# Recognizing an Rrf2 family regulator with a helical minibinder

An arginine projects from a helix of the target, an Rrf2 family transcriptional regulator from Gemmatimonadota, offering both a charged tip for pairing and a hydrocarbon stem for packing. A 90-residue minibinder lies across it. All structures and changes in binding described here come from computation, not experiment.

Target sequence: MRITTWAEYGLICALHLSRRLGEGPVTGRDLAARERLPADYVEQILLRLRRAGIVSSTRGAKGGYVLARDPEEVTVREVISASEHGTFDLHCVSHPVAEERCSESQNCSIRPVWMMLQQRIDDALESVRLSDLLLDESEVRARVGLPVLQD

Starting binder: SGLTPEQEEQIEFFFENSESFFESLPYYAYLIYLDFLDDVEAGGDIEEIRQDFIEDMEKALGMRERAKEDYPKQYKELLEKIARENAENQ

Structure prediction before any mutation:
Amino acid sequence: MRITTWAEYGLICALHLSRRLGEGPVTGRDLAARERLPADYVEQILLRLRRAGIVSSTRGAKGGYVLARDPEEVTVREVISASEHGTFDLHCVSHPVAEERCSESQNCSIRPVWMMLQQRIDDALESVRLSDLLLDESEVRARVGLPVLQD
Amino acid sequence: SGLTPEQEEQIEFFFENSESFFESLPYYAYLIYLDFLDDVEAGGDIEEIRQDFIEDMEKALGMRERAKEDYPKQYKELLEKIARENAENQ
């Protein structure tokens, strides 16, 4: 299992803007340079986040991007969904392995497992906010139910 | 695990499905077009709105040209897909 490049870069972009809240607009070029991300990916991601209402933008020489909503109000699920058009879509209809195997008209005992996994993934990602990600790794581990790191 | 090899393969296939950089460019252009429509509806300076749209589309074209060198494997796969589609339409 692998988180897509779009989802990962989207979270990095949104988190970067969250850290700079109140500092004024951040250009996509500056963000890409500071986070060491490919600039063209960052430009596409920032537009996707803006269309989803997660960031806002201003044109011009002093323009750029800012987080449009309080980090406490933005979920990880929203950022991932905006970044790649969906959140780990597991439905056979949307992403069939083969048309004959994944036909919606056929009885499929595997399909309910994908639907259950999708729901659990969505619930987990909805429970984490951008504000949670501003914390130390140890604190984030505690919030998501992982073992806390020791010094 | 408790899953058959076929079930494990299907799971891995679903989780590895990711949009390539070249496949993203039509969507990026579509979002630029939606911005243009929103700006027109909001009632701004139409000449400025048109120039912004042109500038944004020129950025998208520049991304496409740079991606040929930045993502050469993806570009080769795109060309092979186009060649297969052309052969099927003969």

The binder's first helix meets that arginine, Arg51, along with the target's Gln44, Leu47 and Arg48. Its second helix reaches the target's Asp40, Glu43 and Arg59. Each round edits the current lead, the best binder so far.

## Round 1: phenylalanine 14 to leucine, aspartate 70 to asparagine

The binder's Phe14, in the first helix, rests against the target's Cys92, Val97 and Trp114; Asp70, in the second, lies near the target's Asp40. The edited interface is predicted to be better, and both edits are kept.

Leu14 meets the target's Leu90 and His95, Asn70 has no steady partner, and the binder's Asn17 loses its hydrogen bond to His95. Relief of charge repulsion may help, but neither edit is tested alone.

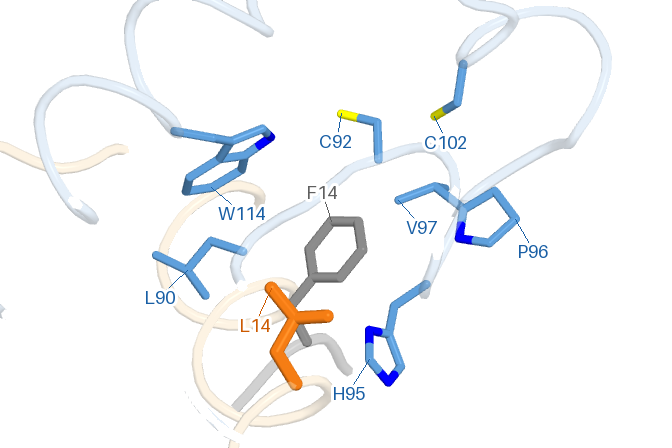
Phenylalanine 14 (gray) to leucine (orange), with target residues in blue, including Leu90, Cys92, His95, Val97 and Trp114. Each close-up shows one of several predicted models, with close polar atoms joined by dashes; the text goes by what most predictions agree on, which may be fewer bonds.

## Round 2: glutamine 10 to glutamate, tyrosine 28 to phenylalanine

In the first helix, Gln10 touches the target's Val97, and Tyr28 its Gln44 and Leu47. Predicted binding declines sharply.

Phe28 keeps those neighbors and adds Glu43, but the binder shifts, and its Glu10, Ile11 and Phe15 lose their grip on the target's Val97, Trp114 and Met1. Either the added charge or the missing hydroxyl could be responsible.

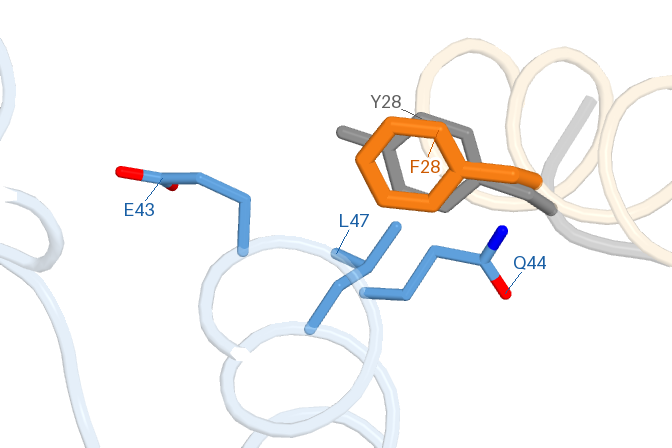
Tyrosine 28 to phenylalanine, beside target Glu43, Gln44 and Leu47.

## Round 3: isoleucine 49 to valine

Ile49, in the second helix, has no steady target contact. With valine, the complex is expected to form about as readily, and the current lead stays. Val49 is equally unengaged, and the binder's Leu14 leaves the target's His95 at no evident cost.

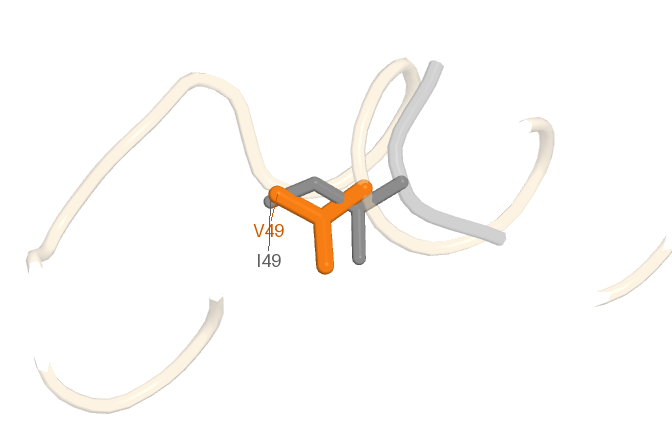
Isoleucine 49 to valine, with no target residue nearby.

## Round 4: glutamate 19 to lysine

Glu19, in the first helix, forms a salt bridge with the target's Arg48 and a backbone hydrogen bond with its Trp6. The prediction is a large loss of affinity.

Lys19 holds neither partner, plausibly because Arg48 repels it. The binder moves, gaining contact with the target's Thr5 and a different bond to Trp6, but leaving His95, Val97 and Trp114.

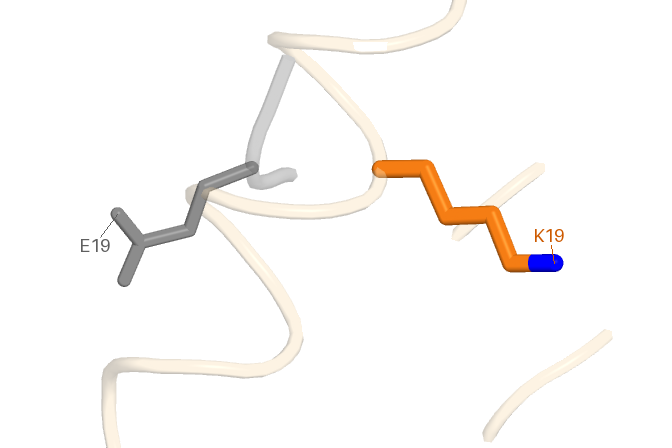
Glutamate 19 to lysine, overlaid, with no target residue nearby.

## Round 5: tyrosine 28 to arginine, aspartate 38 to glutamate

Tyr28 lies against the target's Gln44 and Leu47, while Asp38, further along the first helix, pairs with its Arg51. The modelled interface is far worse than the current lead's.

No reliable binding arrangement emerges. Arginine may suit the nonpolar Leu47 poorly, though the longer acid could also contribute.

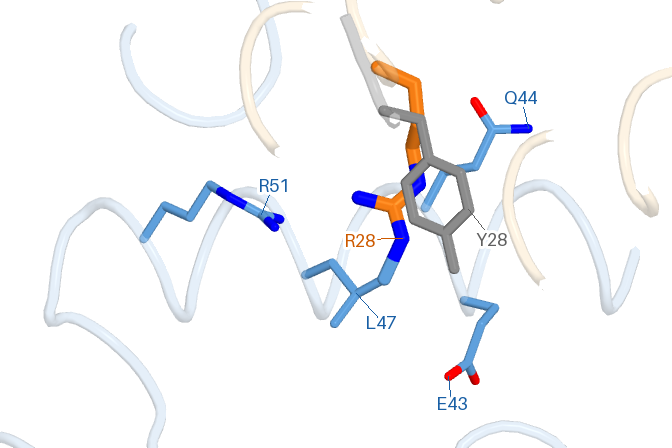
Tyrosine 28 to arginine, beside target Glu43, Gln44, Leu47 and Arg51.

## Round 6: methionine 63 to arginine

Met63, in the second helix, nestles against the target's Asp40, Glu43 and Gln44. With arginine, predicted binding falls steeply.

The binder cannot be placed with confidence. Although the nearby acids seem to invite a positive charge, close packing may matter more.

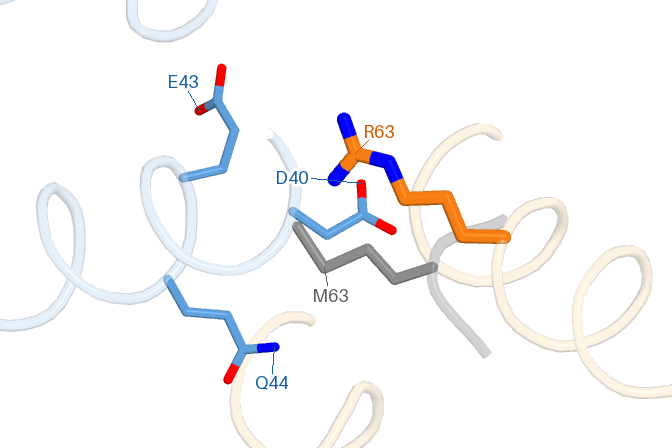
Methionine 63 to arginine, beside target Asp40, Glu43 and Gln44.

## Round 7: methionine 63 to threonine

A small polar residue now replaces the methionine facing the target's Asp40, Glu43 and Gln44. The complex is expected to form far less readily, and its geometry is uncertain. Threonine probably lacks the reach to fill this space.

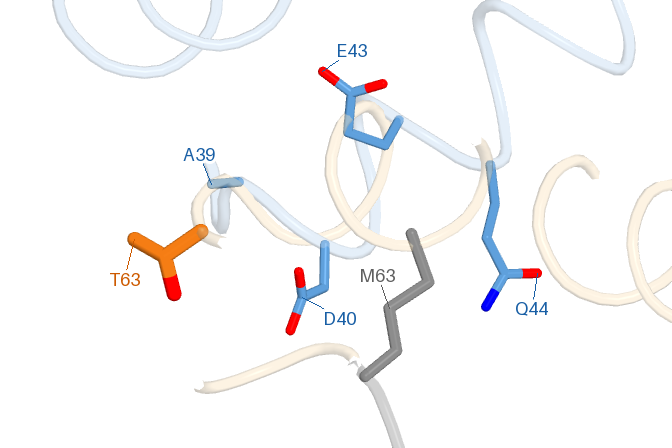
Methionine 63 to threonine, overlaid beside target Ala39, Asp40, Glu43 and Gln44.

## Round 8: aspartate 35 to isoleucine, arginine 66 to lysine

Asp35, in the first helix, forms salt bridges with the target's Arg50 and Arg51; Arg66, in the second, pairs with its Asp40. Computed affinity drops greatly.

No dependable docking remains. Isoleucine cannot pair with arginine, a likely cost, but lysine's shorter reach may also matter.

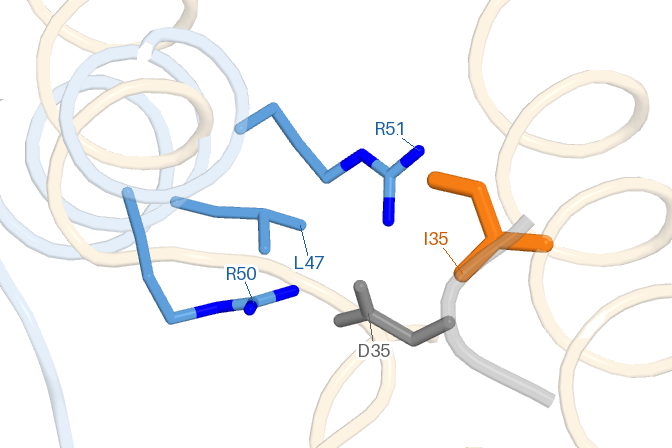
Aspartate 35 to isoleucine, overlaid beside target Leu47, Arg50 and Arg51.

## Round 9: glutamine 7 to serine, aspartate 56 to glycine

Gln7, in the first helix, has no steady target partner; Asp56, in the second, pairs with the target's Arg59. The predicted interface is better, and both edits enter the current lead.

Neither new residue engages the target, and the binder's Asp52 stops packing against Arg59. These contacts do not explain the gain.

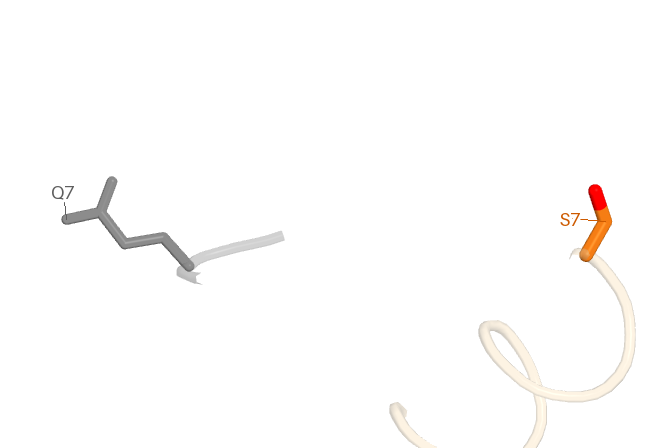
Glutamine 7 to serine, overlaid, with no target residue nearby.

## Round 10: asparagine 17 to aspartate

Asn17, in the first helix, currently lacks a lasting target contact. Predicted binding is essentially unchanged, and the edit is dropped. Asp17 also finds no partner, although the binder's Glu19 now leans on the target's Trp6.

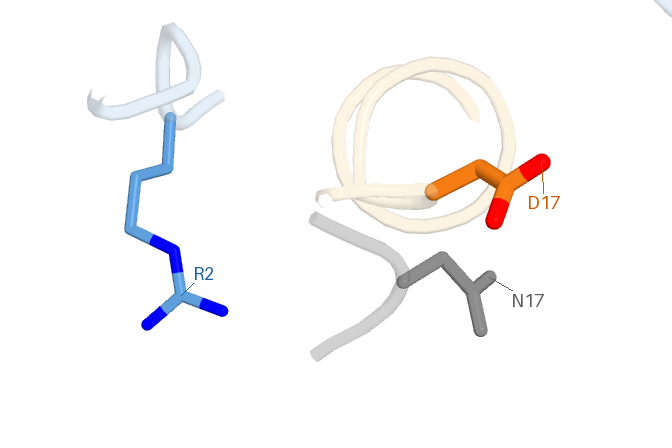
Asparagine 17 to aspartate, near target Arg2.

## Round 11: leucine 34 to lysine

Leu34, in the first helix, lies against the target's Arg51. With lysine, the complex is expected to form much less readily.

The binder's placement becomes uncertain, plausibly because nonpolar packing gives way to repulsion between positive charges.

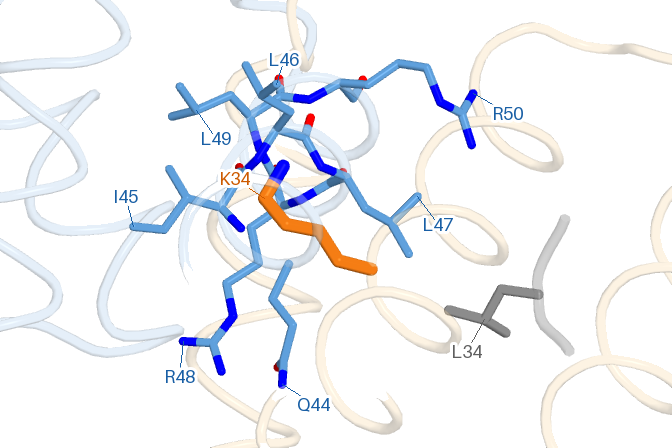
Leucine 34 to lysine, overlaid beside target residues Gln44 through Arg50.

## Round 12: tyrosine 75 to leucine

Tyr75, in the second helix, makes no steady contact with the target. The prediction is a gain of affinity, and Leu75 joins the current lead.

Leucine is also unengaged, but the binder resettles. Its Phe13 packs against the target's Arg2, Glu16 pairs with that arginine, and Ser20 hydrogen-bonds to the target's Trp6. Meanwhile, its Ser18 leaves the target's Thr4, and Glu19 gives up its bonds to Trp6 and Arg48. The benefit appears indirect, perhaps arising from altered packing within the binder.

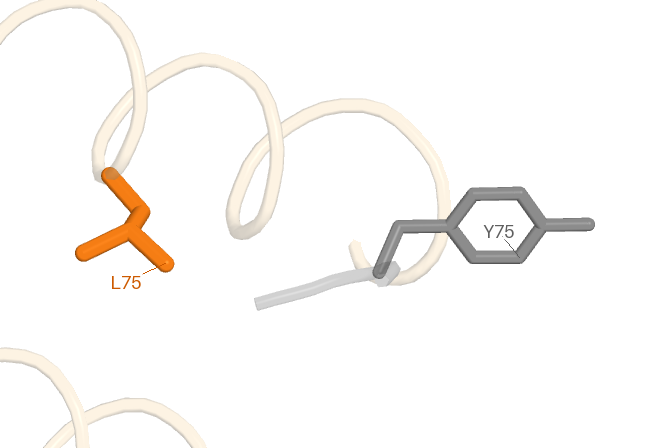
Tyrosine 75 to leucine, overlaid, with no target residue nearby.

## Round 13: phenylalanine 21 to isoleucine

Phe21, in the first helix, touches the target's Trp6, Asp40 and Tyr41. The modelled interface with isoleucine is far poorer.

Ile21 retains Asp40 and Tyr41 but misses Trp6. The binder's Phe13, Ser20 and Ile32 also lose the target's Arg2, Trp6 and Leu47, respectively. A broad ring probably spans this aromatic patch better.

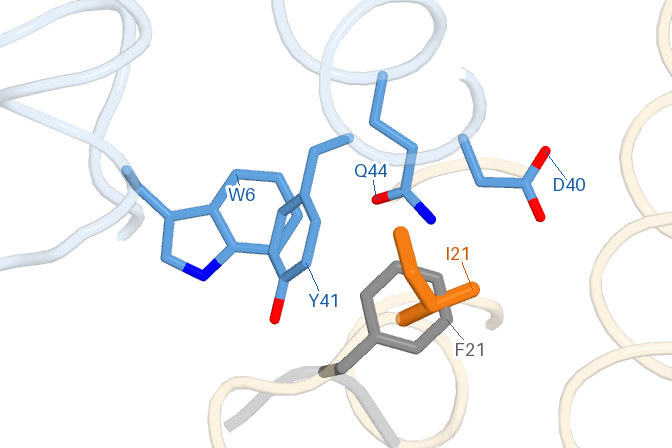
Phenylalanine 21 to isoleucine, beside target Trp6, Asp40, Tyr41 and Gln44.

## Round 14: isoleucine 49 to valine

This edit returns in the newer lead, where Ile49 still has no target partner. Computed binding stays about level, and isoleucine is retained. Val49 makes no steady contact, while the binder's Ile32 slips off the target's Leu47.

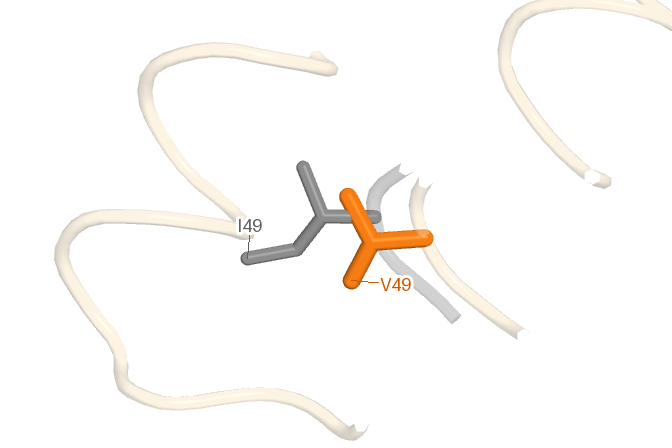
Isoleucine 49 to valine, with no target residue in range.

## Round 15: lysine 59 to histidine, methionine 63 to lysine

The binder's Lys59, in the second helix, pairs with the target's Glu43, part of the patch Met63 covers. The complex is expected to form far less readily.

Its arrangement is unresolved. A weakened salt bridge, lost methionine packing or both could account for this.

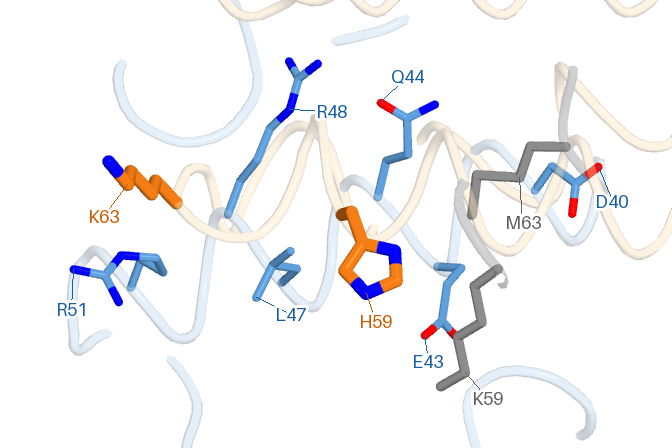
Lysine 59 to histidine and methionine 63 to lysine, overlaid beside target residues including Asp40, Glu43 and Gln44.

## Round 16: leucine 31 to phenylalanine, leucine 34 to valine

Leu31, in the first helix, sits among the target's Leu47, Arg48 and Arg51, and Leu34 flanks Arg51. A large loss of affinity is predicted.

No trustworthy placement is found. Both replacements are nonpolar, so shape probably matters: phenylalanine may crowd the site, or valine fall short.

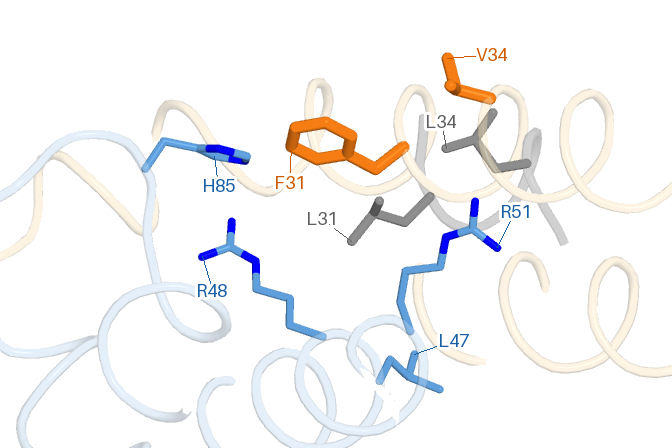
Leucine 31 to phenylalanine and leucine 34 to valine, beside target Leu47, Arg48, Arg51 and His85.

## Round 17: aspartate 38 to glutamine, tyrosine 71 to tryptophan

Asp38 pairs with the target's Arg51, and Tyr71, in the second helix, hydrogen-bonds to its Tyr41. The predicted interface is much worse than the current lead's.

The new contacts cannot be reliably assigned. Glutamine removes a charge and tryptophan trades a hydroxyl for bulk; either could be costly.

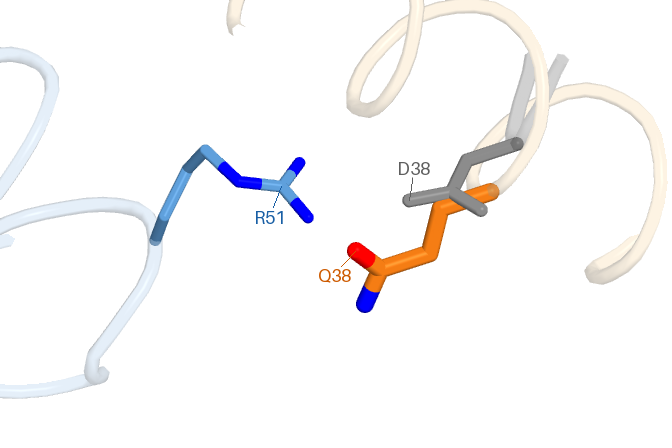
Aspartate 38 to glutamine, beside target Arg51.

## Round 18: methionine 63 to isoleucine

Isoleucine replaces the methionine resting on the target's Asp40, Glu43 and Gln44. Predicted binding declines severely, leaving no well-defined complex.

Taken with arginine and threonine, this suggests that the position needs length, flexibility and neutrality together.

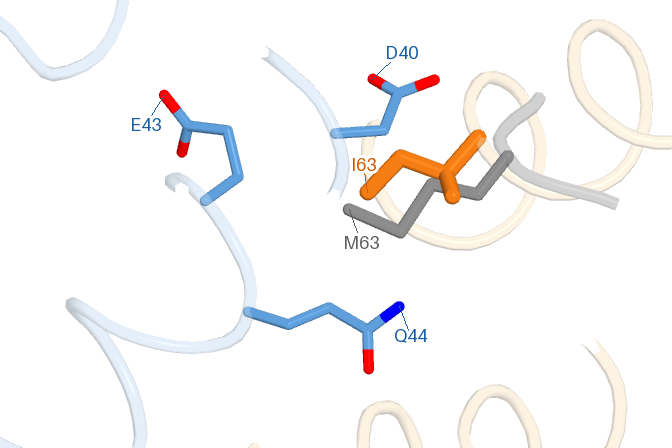
Methionine 63 to isoleucine, beside target Asp40, Glu43 and Gln44.

## What the target asks of a binder

The best design comes from round 12 and carries Ser7, Leu14, Gly56, Asn70 and Leu75. Its predicted binding is far better than the starting binder's, and its interface is confidently modelled.

Final binder: SGLTPESEEQIEFLFENSESFFESLPYYAYLIYLDFLDDVEAGGDIEEIRQDFIEGMEKALGMRERAKENYPKQLKELLEKIARENAENQ

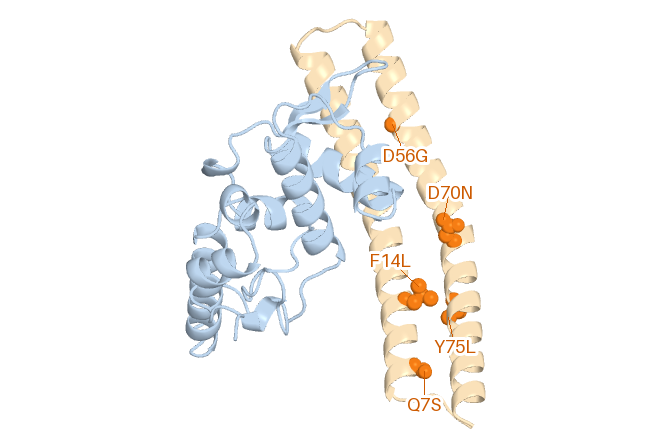
The final complex, with the target pale blue, the binder pale orange and the changed side chains as orange spheres.

On the binder's first helix, the predictions favor an aromatic ring at position 21, spanning the target's Trp6 and Tyr41, and leucine at 34 against its Arg51. Paired edits suggest, less directly, keeping Tyr28 and Leu31 over the target's Leu47, with Asp35 and Asp38 meeting the charge of Arg51.

On the second helix, they favor methionine at 63 against the target's Asp40, Glu43 and Gln44. Lys59, Arg66 and Tyr71 supply the surrounding polar bonds, though none is tested alone.

The predictions disfavor positive charge at binder positions 19, 34 and 63, and shorter, branched side chains at 21 and 63. The favorable edits all lie outside the central contacts, which argues for preserving that core and exploring its edges and the scaffold behind it.